The binder covered a mostly helical, strongly acidic surface of a barstar (barnase inhibitor) domain-containing protein from Blautia, where aspartates and glutamates lay beside valines, a tyrosine and a histidine. The starting design was a nanobody of 123 residues.

Target sequence: MQEVYVNGEEFDKAEDVWEYLKEELGLEAGDVGGLYDALTELSDDTKITIDMSQVADDDLLDAMEHMVEVMEEAAGESDYLEVVCIE

Starting nanobody: QVQLVETGGGLVQAGGSLRLSCAASGSRVFLLPMGWFRQAPGKEREFVATISVRGRRIYYADSVKGRFTISRDNGKNMVYLQMHSLKPEDTAIYYCAATEGPPSSDEEEYDYWGQGTQVTVSS

Computed backbone of the complex, before any changes:
């Protein structure tokens, strides 16, 4: 099982989260399309935990919520993906 | 690449209802937050409503709260604006828009726009 933990408190801005996700998930593009493609192509059980509970910046919070909604769309298309959101 | 087409505009009497539809096409349009904007003659375009990818966030302009409802069907790539209790002040061209970023009331944040559909509310 692959586990990815995204602690929003550790990031200043959305671009930093995209760089992290690109590295952890092997994304070809650091955007919602690249994220969706990578997640729907998974062949190993994967759990992604997104912790937004300590994010104070509204712009970062909005961006992470968008990422979460994209991950949830991908999880609807894959039996390999579980997404957990901590708010 | 992303194309948005609005339908459902028309002439309606004050107090009436209309439902606008926005058909989206293009690569993975269901991953984009969507919004409605409007422009009355001689005025700047103004925000009406926005909806996030799965509807976790929905925002309305104060002038339409309680009267308008935005919704979406990602399986059909459709966004809707259900309008009730229409007033002459709602007369405008209504535009569907999509953004690569989070949902926003700022039109400058939207990357893709439809051609608009006319709504005319007579008193």
């Amino acid at each position: 099982m692959q586990e990815v933990y995204v602690n929003g408190e550790e990031f200043d801005k959305a671009e930093d989260v995209w760089e992290y996700l690109k590295e952890e998930l092997g994304l070809e593009a650091g955007d919602v399309g690249g994220l969706y493609d990578a997640l729907t192509e998974l062949s190993d059980d994967t759990k992604i935990t997104i912790d937004m509970s300590q994010v104070a910046d509204d712009d970062l919070l909005d961006a992470m919520e968008h990422m979460v909604e994209v991950m949830e769309e991908a999880a609807g298309e894959s039996d390999y993906l579980e997404v957990v959101c901590i708010e | 690449q992303v194309q948005l087409v609005e339908t459902g505009g028309g002439l309606v009497q004050a107090g009436g209802s209309l439902r606008l539809s926005c058909a989206a096409s293009g690569s993975r349009v269901f991953l984009l937050p969507m919004g409605w904007f409007r422009q009355a003659p001689g005025k700047e375009r103004e925000f009406v409503a926005t909806i996030s990818v799965r509807g976790r966030r929905i925002y309305y302009a104060d002038s339409v709260k309680g009267r308008f409802t935005i919704s979406r069907d990602n399986g059909k790539n459709m966004v809707y604006l259900q309008m009730h209790s229409l007033k002459p002040e709602d007369t405008a061209i209504y535009y569907c828009a999509a953004t690569e970023g989070p949902p926003s009331s700022d039109e400058e944040e939207y990357d893709y726009w439809g051609q608009g559909t006319q709504v005319t509310v007579s008193s």

Every structure and binding outcome here came from a model, and none was measured. Residues are numbered sequentially along each chain, not by an antibody scheme. Each trial made one edit to the parent, the best nanobody up to that point.

## Trial 1: p.Val53Tyr

Val53 in CDR2 rested against target Glu69 and hydrogen-bonded to it through the backbone. When p.Val53Tyr was evaluated for binding, the prediction was strongly unfavorable. The model could not settle on a reliable complex, perhaps because a tyrosine ring was too bulky so close to the helix.

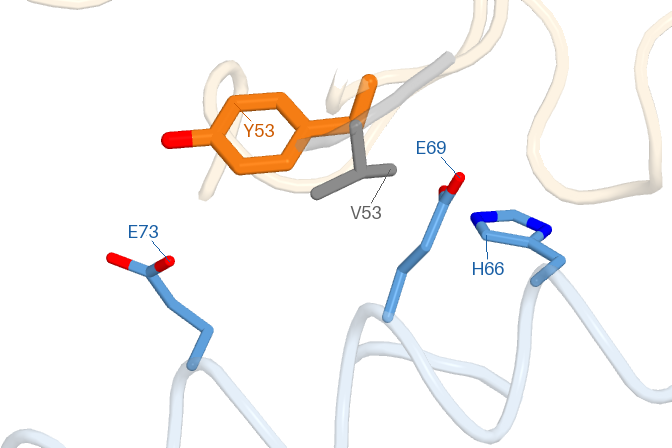
The p.Val53Tyr edit near target His66, Glu69 and Glu73, with the old side chain gray, the new one orange and target residues blue. In every panel, a dashed line is a polar contact in that particular model; the discussion ignores those that don't recur across predictions.

## Trial 2: p.Arg56Pro

Arg56 in CDR2 formed salt bridges with target Glu72 and Glu87, and met Glu69 through packing and a backbone hydrogen bond. Per the model, p.Arg56Pro probably impaired recognition. Proline only grazed Glu69, and binder Gly55 lost its hydrogen bond there. Proline has neither a charge nor a backbone NH, which likely cost more than new contacts elsewhere repaid.

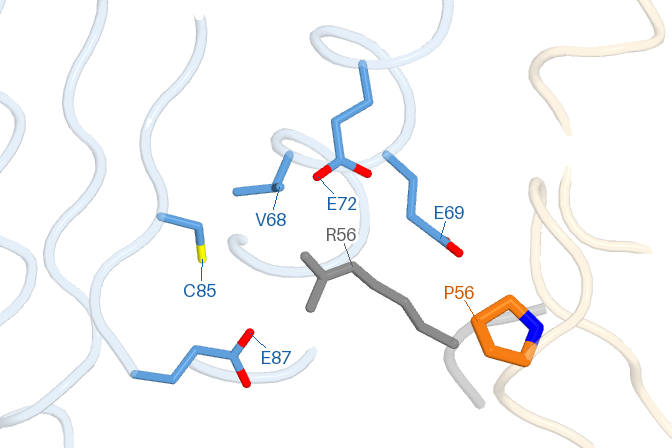
The p.Arg56Pro edit with target Glu69, Glu72 and Glu87.

## Trial 3: p.Arg54Ser

Arg54 in CDR2 lay across target Glu69, Glu72 and Glu73, with a backbone hydrogen bond to the first and salt bridges to the others. What p.Arg54Ser did to predicted binding was weaken it. Serine reached only Glu69, and binder Gly55 and Arg56 lost their backbone bonds to that residue. A short, neutral side chain apparently could not span the acidic cluster.

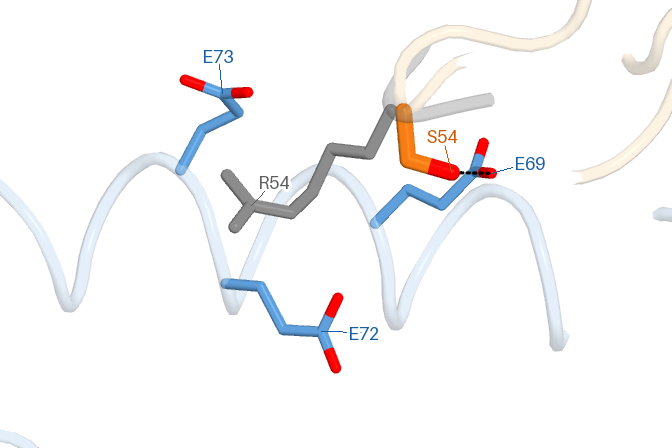
The p.Arg54Ser edit with target Glu69, Glu72 and Glu73.

## Trial 4: p.Leu31Arg

Leu31 in CDR1 nestled among target Val32, Tyr36, Val70 and Glu73, its backbone hydrogen-bonded to His66. The computed verdict on p.Leu31Arg was strongly unfavorable. No dependable binding arrangement emerged. Acidic as the target was, this patch was largely hydrophobic and probably a poor place to bury a charge.

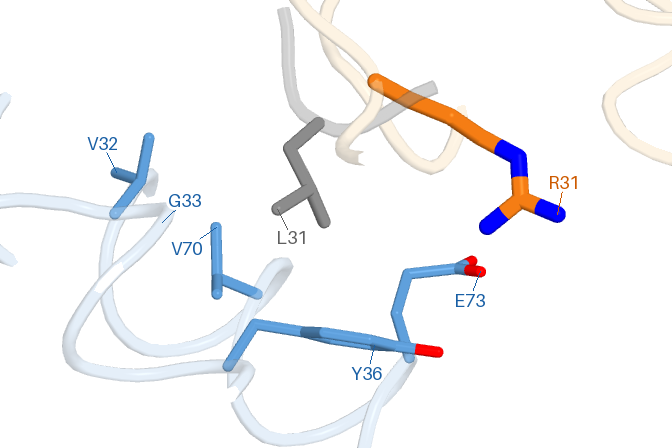
The p.Leu31Arg variant overlaid on the parent's pose, with target Val32, Tyr36, Val70 and Glu73.

## Trial 5: p.Arg28Glu

Arg28 in CDR1 made a salt bridge with target Asp37. According to the model, p.Arg28Glu probably enhanced recognition, and the variant became the parent. Glu28 now sat near Asp37, negative beside negative. Binder Pro102 gained contact with target His66, while Leu31 let go of His66 and Val70. These contacts did not explain the improvement.

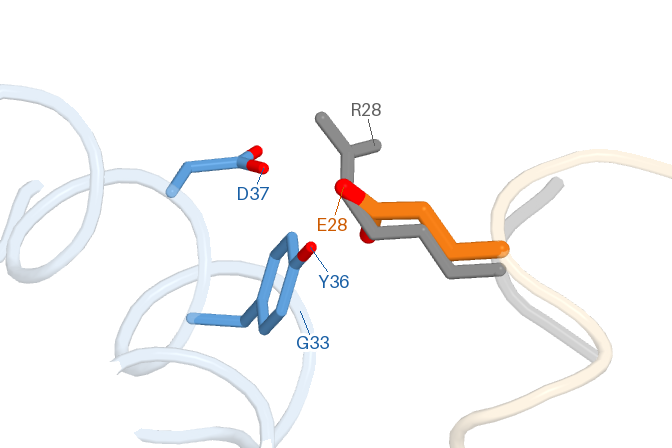
The p.Arg28Glu edit with target Gly33, Tyr36 and Asp37.

## Trial 6: p.Arg57Tyr

Arg57 in CDR2 paired its charge with target Glu65. The p.Arg57Tyr edit left predicted binding about as it was, and the parent stayed. Tyrosine leaned on Glu65 and Glu69, so its packing may have offset the missing salt bridge.

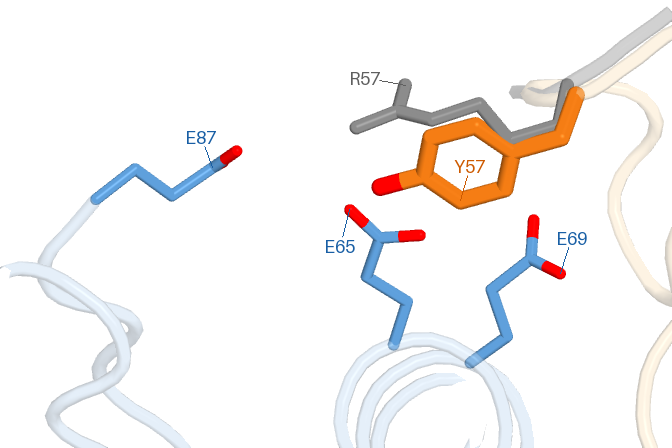
The p.Arg57Tyr edit with target Glu65, Glu69 and Glu87.

## Trial 7: p.Ser52Arg

Ser52 in CDR2 hydrogen-bonded to target Glu69. Evaluated for its effect on binding, p.Ser52Arg drew a strongly unfavorable prediction. The nanobody could not be placed with confidence. Arginine's charge suited the nearby glutamates, but its length probably did not fit where a small hydroxyl had reached Glu69.

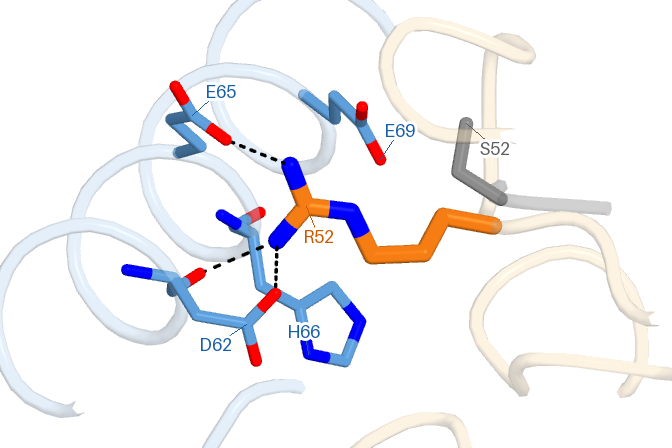
The p.Ser52Arg edit with target Asp62, Glu65, His66 and Glu69.

## Trial 8: p.Phe30Tyr

Phe30 in CDR1 rested on target Tyr36. Per the model, p.Phe30Tyr probably impaired recognition severely. The ring still met Tyr36, and binder Asn74 gained a hydrogen bond to target Glu73. Leu31 regained His66 and Val70, while Pro102 left His66. The added hydroxyl may have nudged the binder's position, but the contacts did not account for so large a loss.

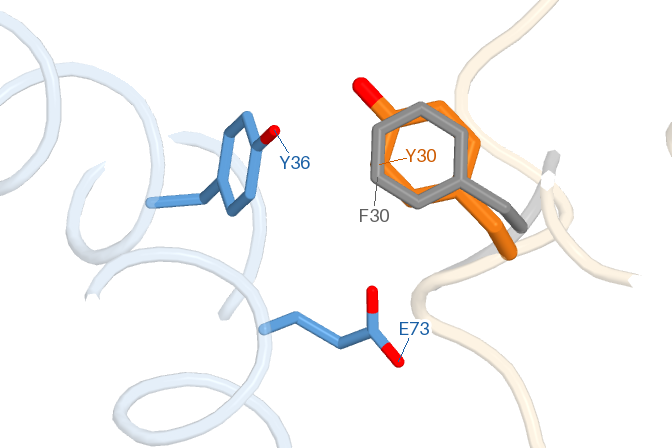
The p.Phe30Tyr edit with target Tyr36 and Glu73.

## Trial 9: p.Gly101Phe

Gly101 in CDR3 only brushed target His66. What p.Gly101Phe did to computed binding was strengthen it, and the edit was carried forward. Phenylalanine made equally little contact with His66, so the interface offered no explanation. Replacing a flexible glycine may have steadied the loop.

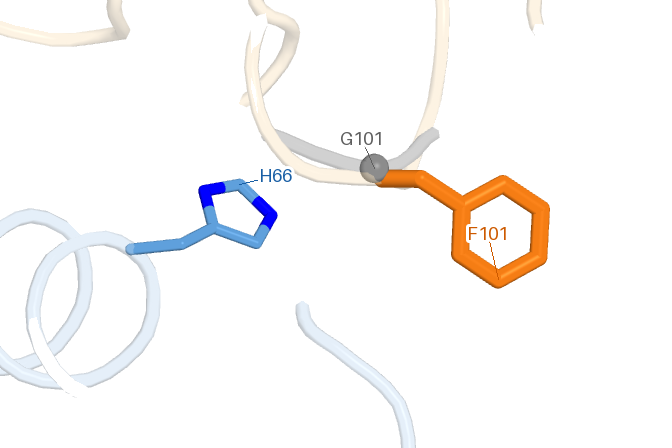
The p.Gly101Phe edit with target His66.

## Trial 10: p.Pro33Met

Pro33 in CDR1 sat against target His66. The model's call on p.Pro33Met was strongly unfavorable for binding. Methionine kept that contact and Leu31 picked up target Val70, but binder Glu100 lost its backbone hydrogen bond to His66 and Pro102 lost its packing there. The longer side chain may have crowded CDR3 away from the histidine.

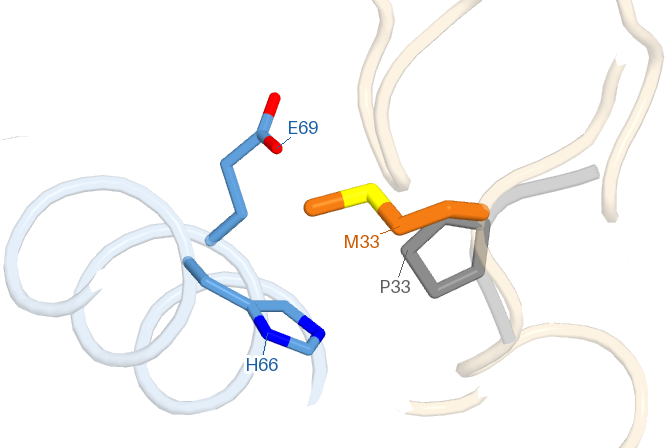
The p.Pro33Met edit with target His66 and Glu69.

## Trial 11: p.Pro33Ser

The parent still had Pro33 against target His66. In the model, p.Pro33Ser probably enhanced recognition, and this variant became the parent. Serine scarcely met His66, while binder Arg57 gained a salt bridge to target Asp62 and packing on Glu65. Val53 and Arg56 loosened their hold on Glu69, and Arg56 left Glu87. Taken with the methionine result, this suggested that a small residue here gave the loops room to settle.

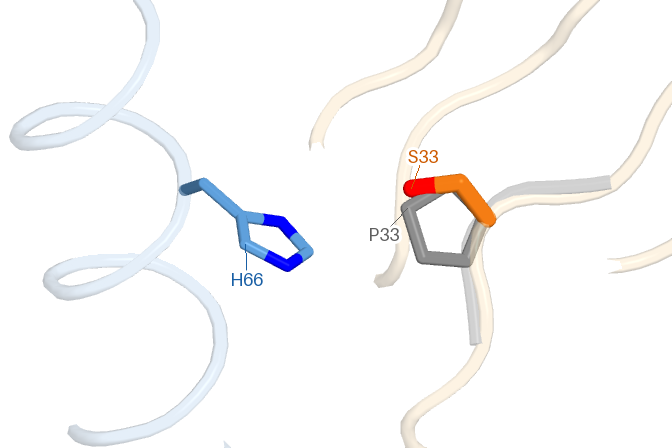
The p.Pro33Ser edit with target His66.

## Trial 12: p.Glu28Tyr

Glu28 lay close to the similarly charged target Asp37. The predicted effect of p.Glu28Tyr was to weaken binding. Tyrosine packed against target Gly33 and Asp37 and hydrogen-bonded to the latter, and binder Val53 regained its packing on Glu69. The contacts looked better, which left the outcome unexplained.

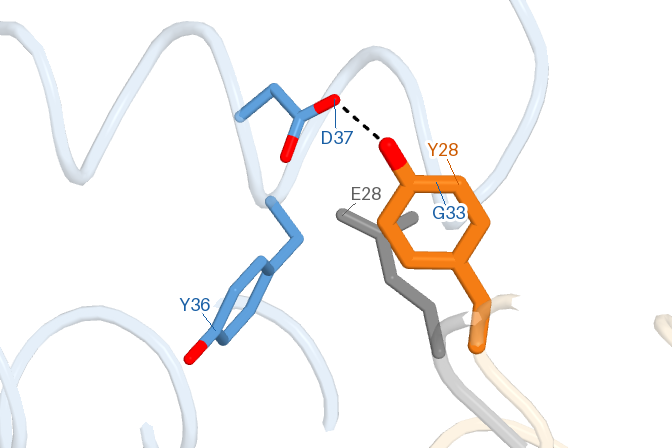
The p.Glu28Tyr edit with target Gly33, Tyr36 and Asp37.

## Trial 13: p.Phe30Ser

Phe30 still lay on target Tyr36. When p.Phe30Ser was assessed, the binding prediction was strongly unfavorable. Serine only skimmed target Glu73, and neighboring Leu31 lost target Val32. New polar contacts from binder Arg56 and Asn74 did not compensate. The plain aromatic ring probably helped seat CDR1 on the hydrophobic patch.

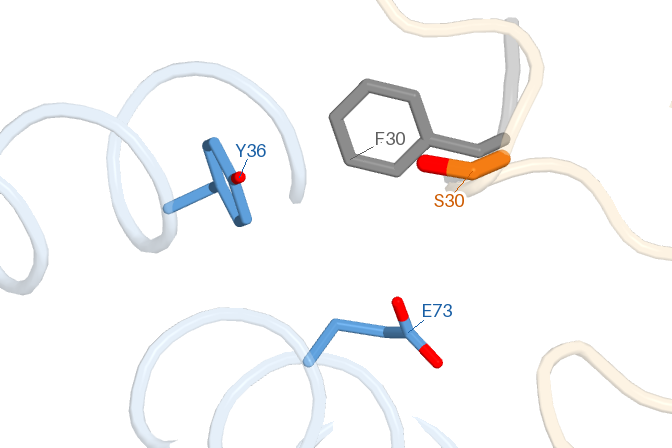
The p.Phe30Ser edit with target Tyr36 and Glu73.

## Trial 14: p.Arg54Lys

Arg54 still spanned target Glu69, Glu72 and Glu73. Per the model, p.Arg54Lys probably impaired recognition. Lysine kept the packing, the backbone bond and the Glu73 salt bridge, and Arg56 regained its backbone bond to Glu69, but the bridge from position 54 to Glu72 was gone. Arginine's broad guanidinium group seemed better able to engage neighboring carboxylates than either lysine or serine.

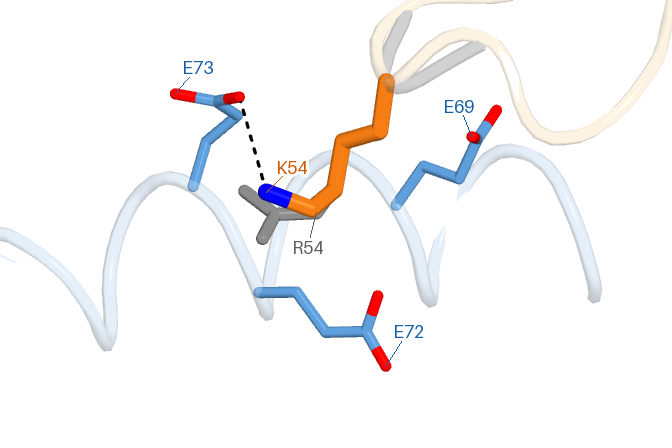
The p.Arg54Lys edit with target Glu69, Glu72 and Glu73.

## Trial 15: p.Glu28Ala

Glu28 remained near target Asp37. What p.Glu28Ala did to modelled binding was weaken it. Alanine made no lasting contact with the target, and removing the apparent repulsion did not help. Glutamate had now outperformed arginine, tyrosine and alanine, possibly through an effect on the loop's shape that the contacts did not reveal.

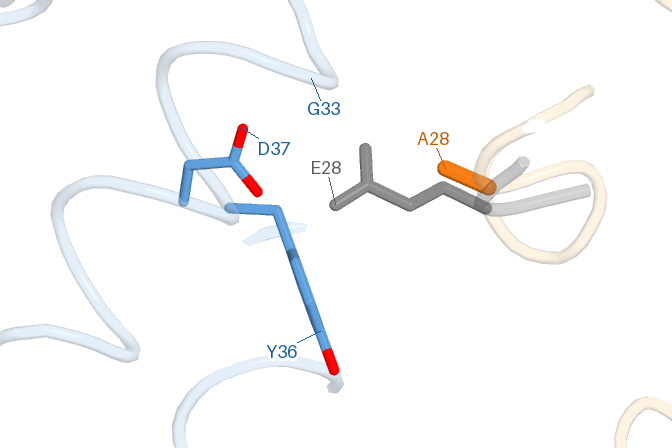
The p.Glu28Ala edit with target Gly33, Tyr36 and Asp37.

## Trial 16: p.Phe30Tyr

Phe30 rested on target Tyr36, now in a parent carrying Ser33 and Phe101. Evaluated in this setting, p.Phe30Tyr was predicted to be unfavorable, though less so than in trial 8. Tyrosine again kept the Tyr36 contact, while binder Arg57 lost its packing on target Glu65. The hydroxyl seemed poorly tolerated, for reasons the local contacts left unclear.

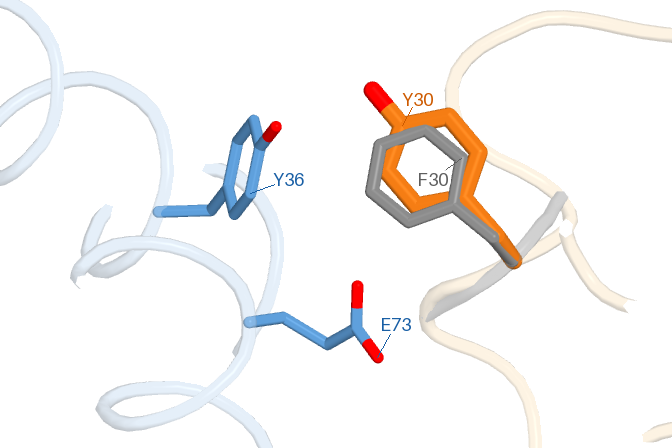
The p.Phe30Tyr edit in the later parent, with target Tyr36 and Glu73.

## What this target wants

The best design came from trial 11 and carried p.Arg28Glu, p.Pro33Ser and p.Gly101Phe. It was predicted to bind far better than the start, with a confidently modelled interface.

Final nanobody: QVQLVETGGGLVQAGGSLRLSCAASGSEVFLLSMGWFRQAPGKEREFVATISVRGRRIYYADSVKGRFTISRDNGKNMVYLQMHSLKPEDTAIYYCAATEFPPSSDEEEYDYWGQGTQVTVSS

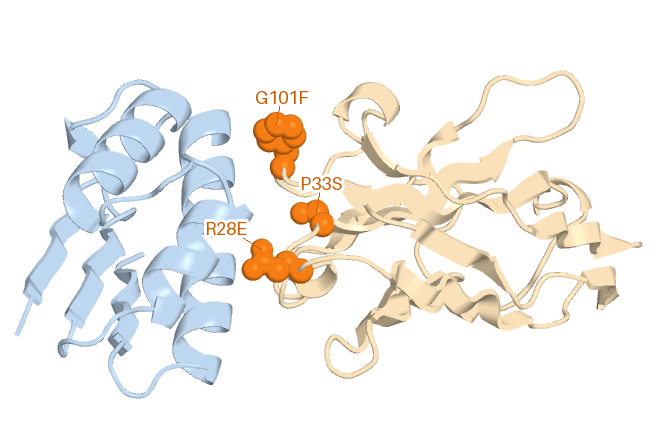
The whole final complex, with the target pale blue, the binder pale orange and the side chains that differ from the start as orange spheres.

The predictions favored a hydrophobic CDR1 anchor, with Phe30 on target Tyr36 and Leu31 among Val32, Tyr36 and Glu73. In CDR2 they favored compact Ser52 and Val53 hydrogen-bonding to target Glu69, with Arg54 reaching Glu72 and Glu73 and Arg56 reaching Glu72. Binder Arg57 paired with target Asp62 and Glu65, although tyrosine had served about as well in an earlier parent.

Around target His66, the model preferred a small serine at binder position 33, with CDR3 Glu100 and Pro102 contacting the histidine. It also preferred Glu28 and Phe101, though neither preference was explained by contacts.

The predictions argued against bulky residues at binder positions 33, 52 and 53, a positive charge at 31, tyrosine or serine at 30, proline at 56, and lysine or serine at 54. Even on this acidic surface, they favored arginine only where it had room to reach the carboxylates, and not at every such position.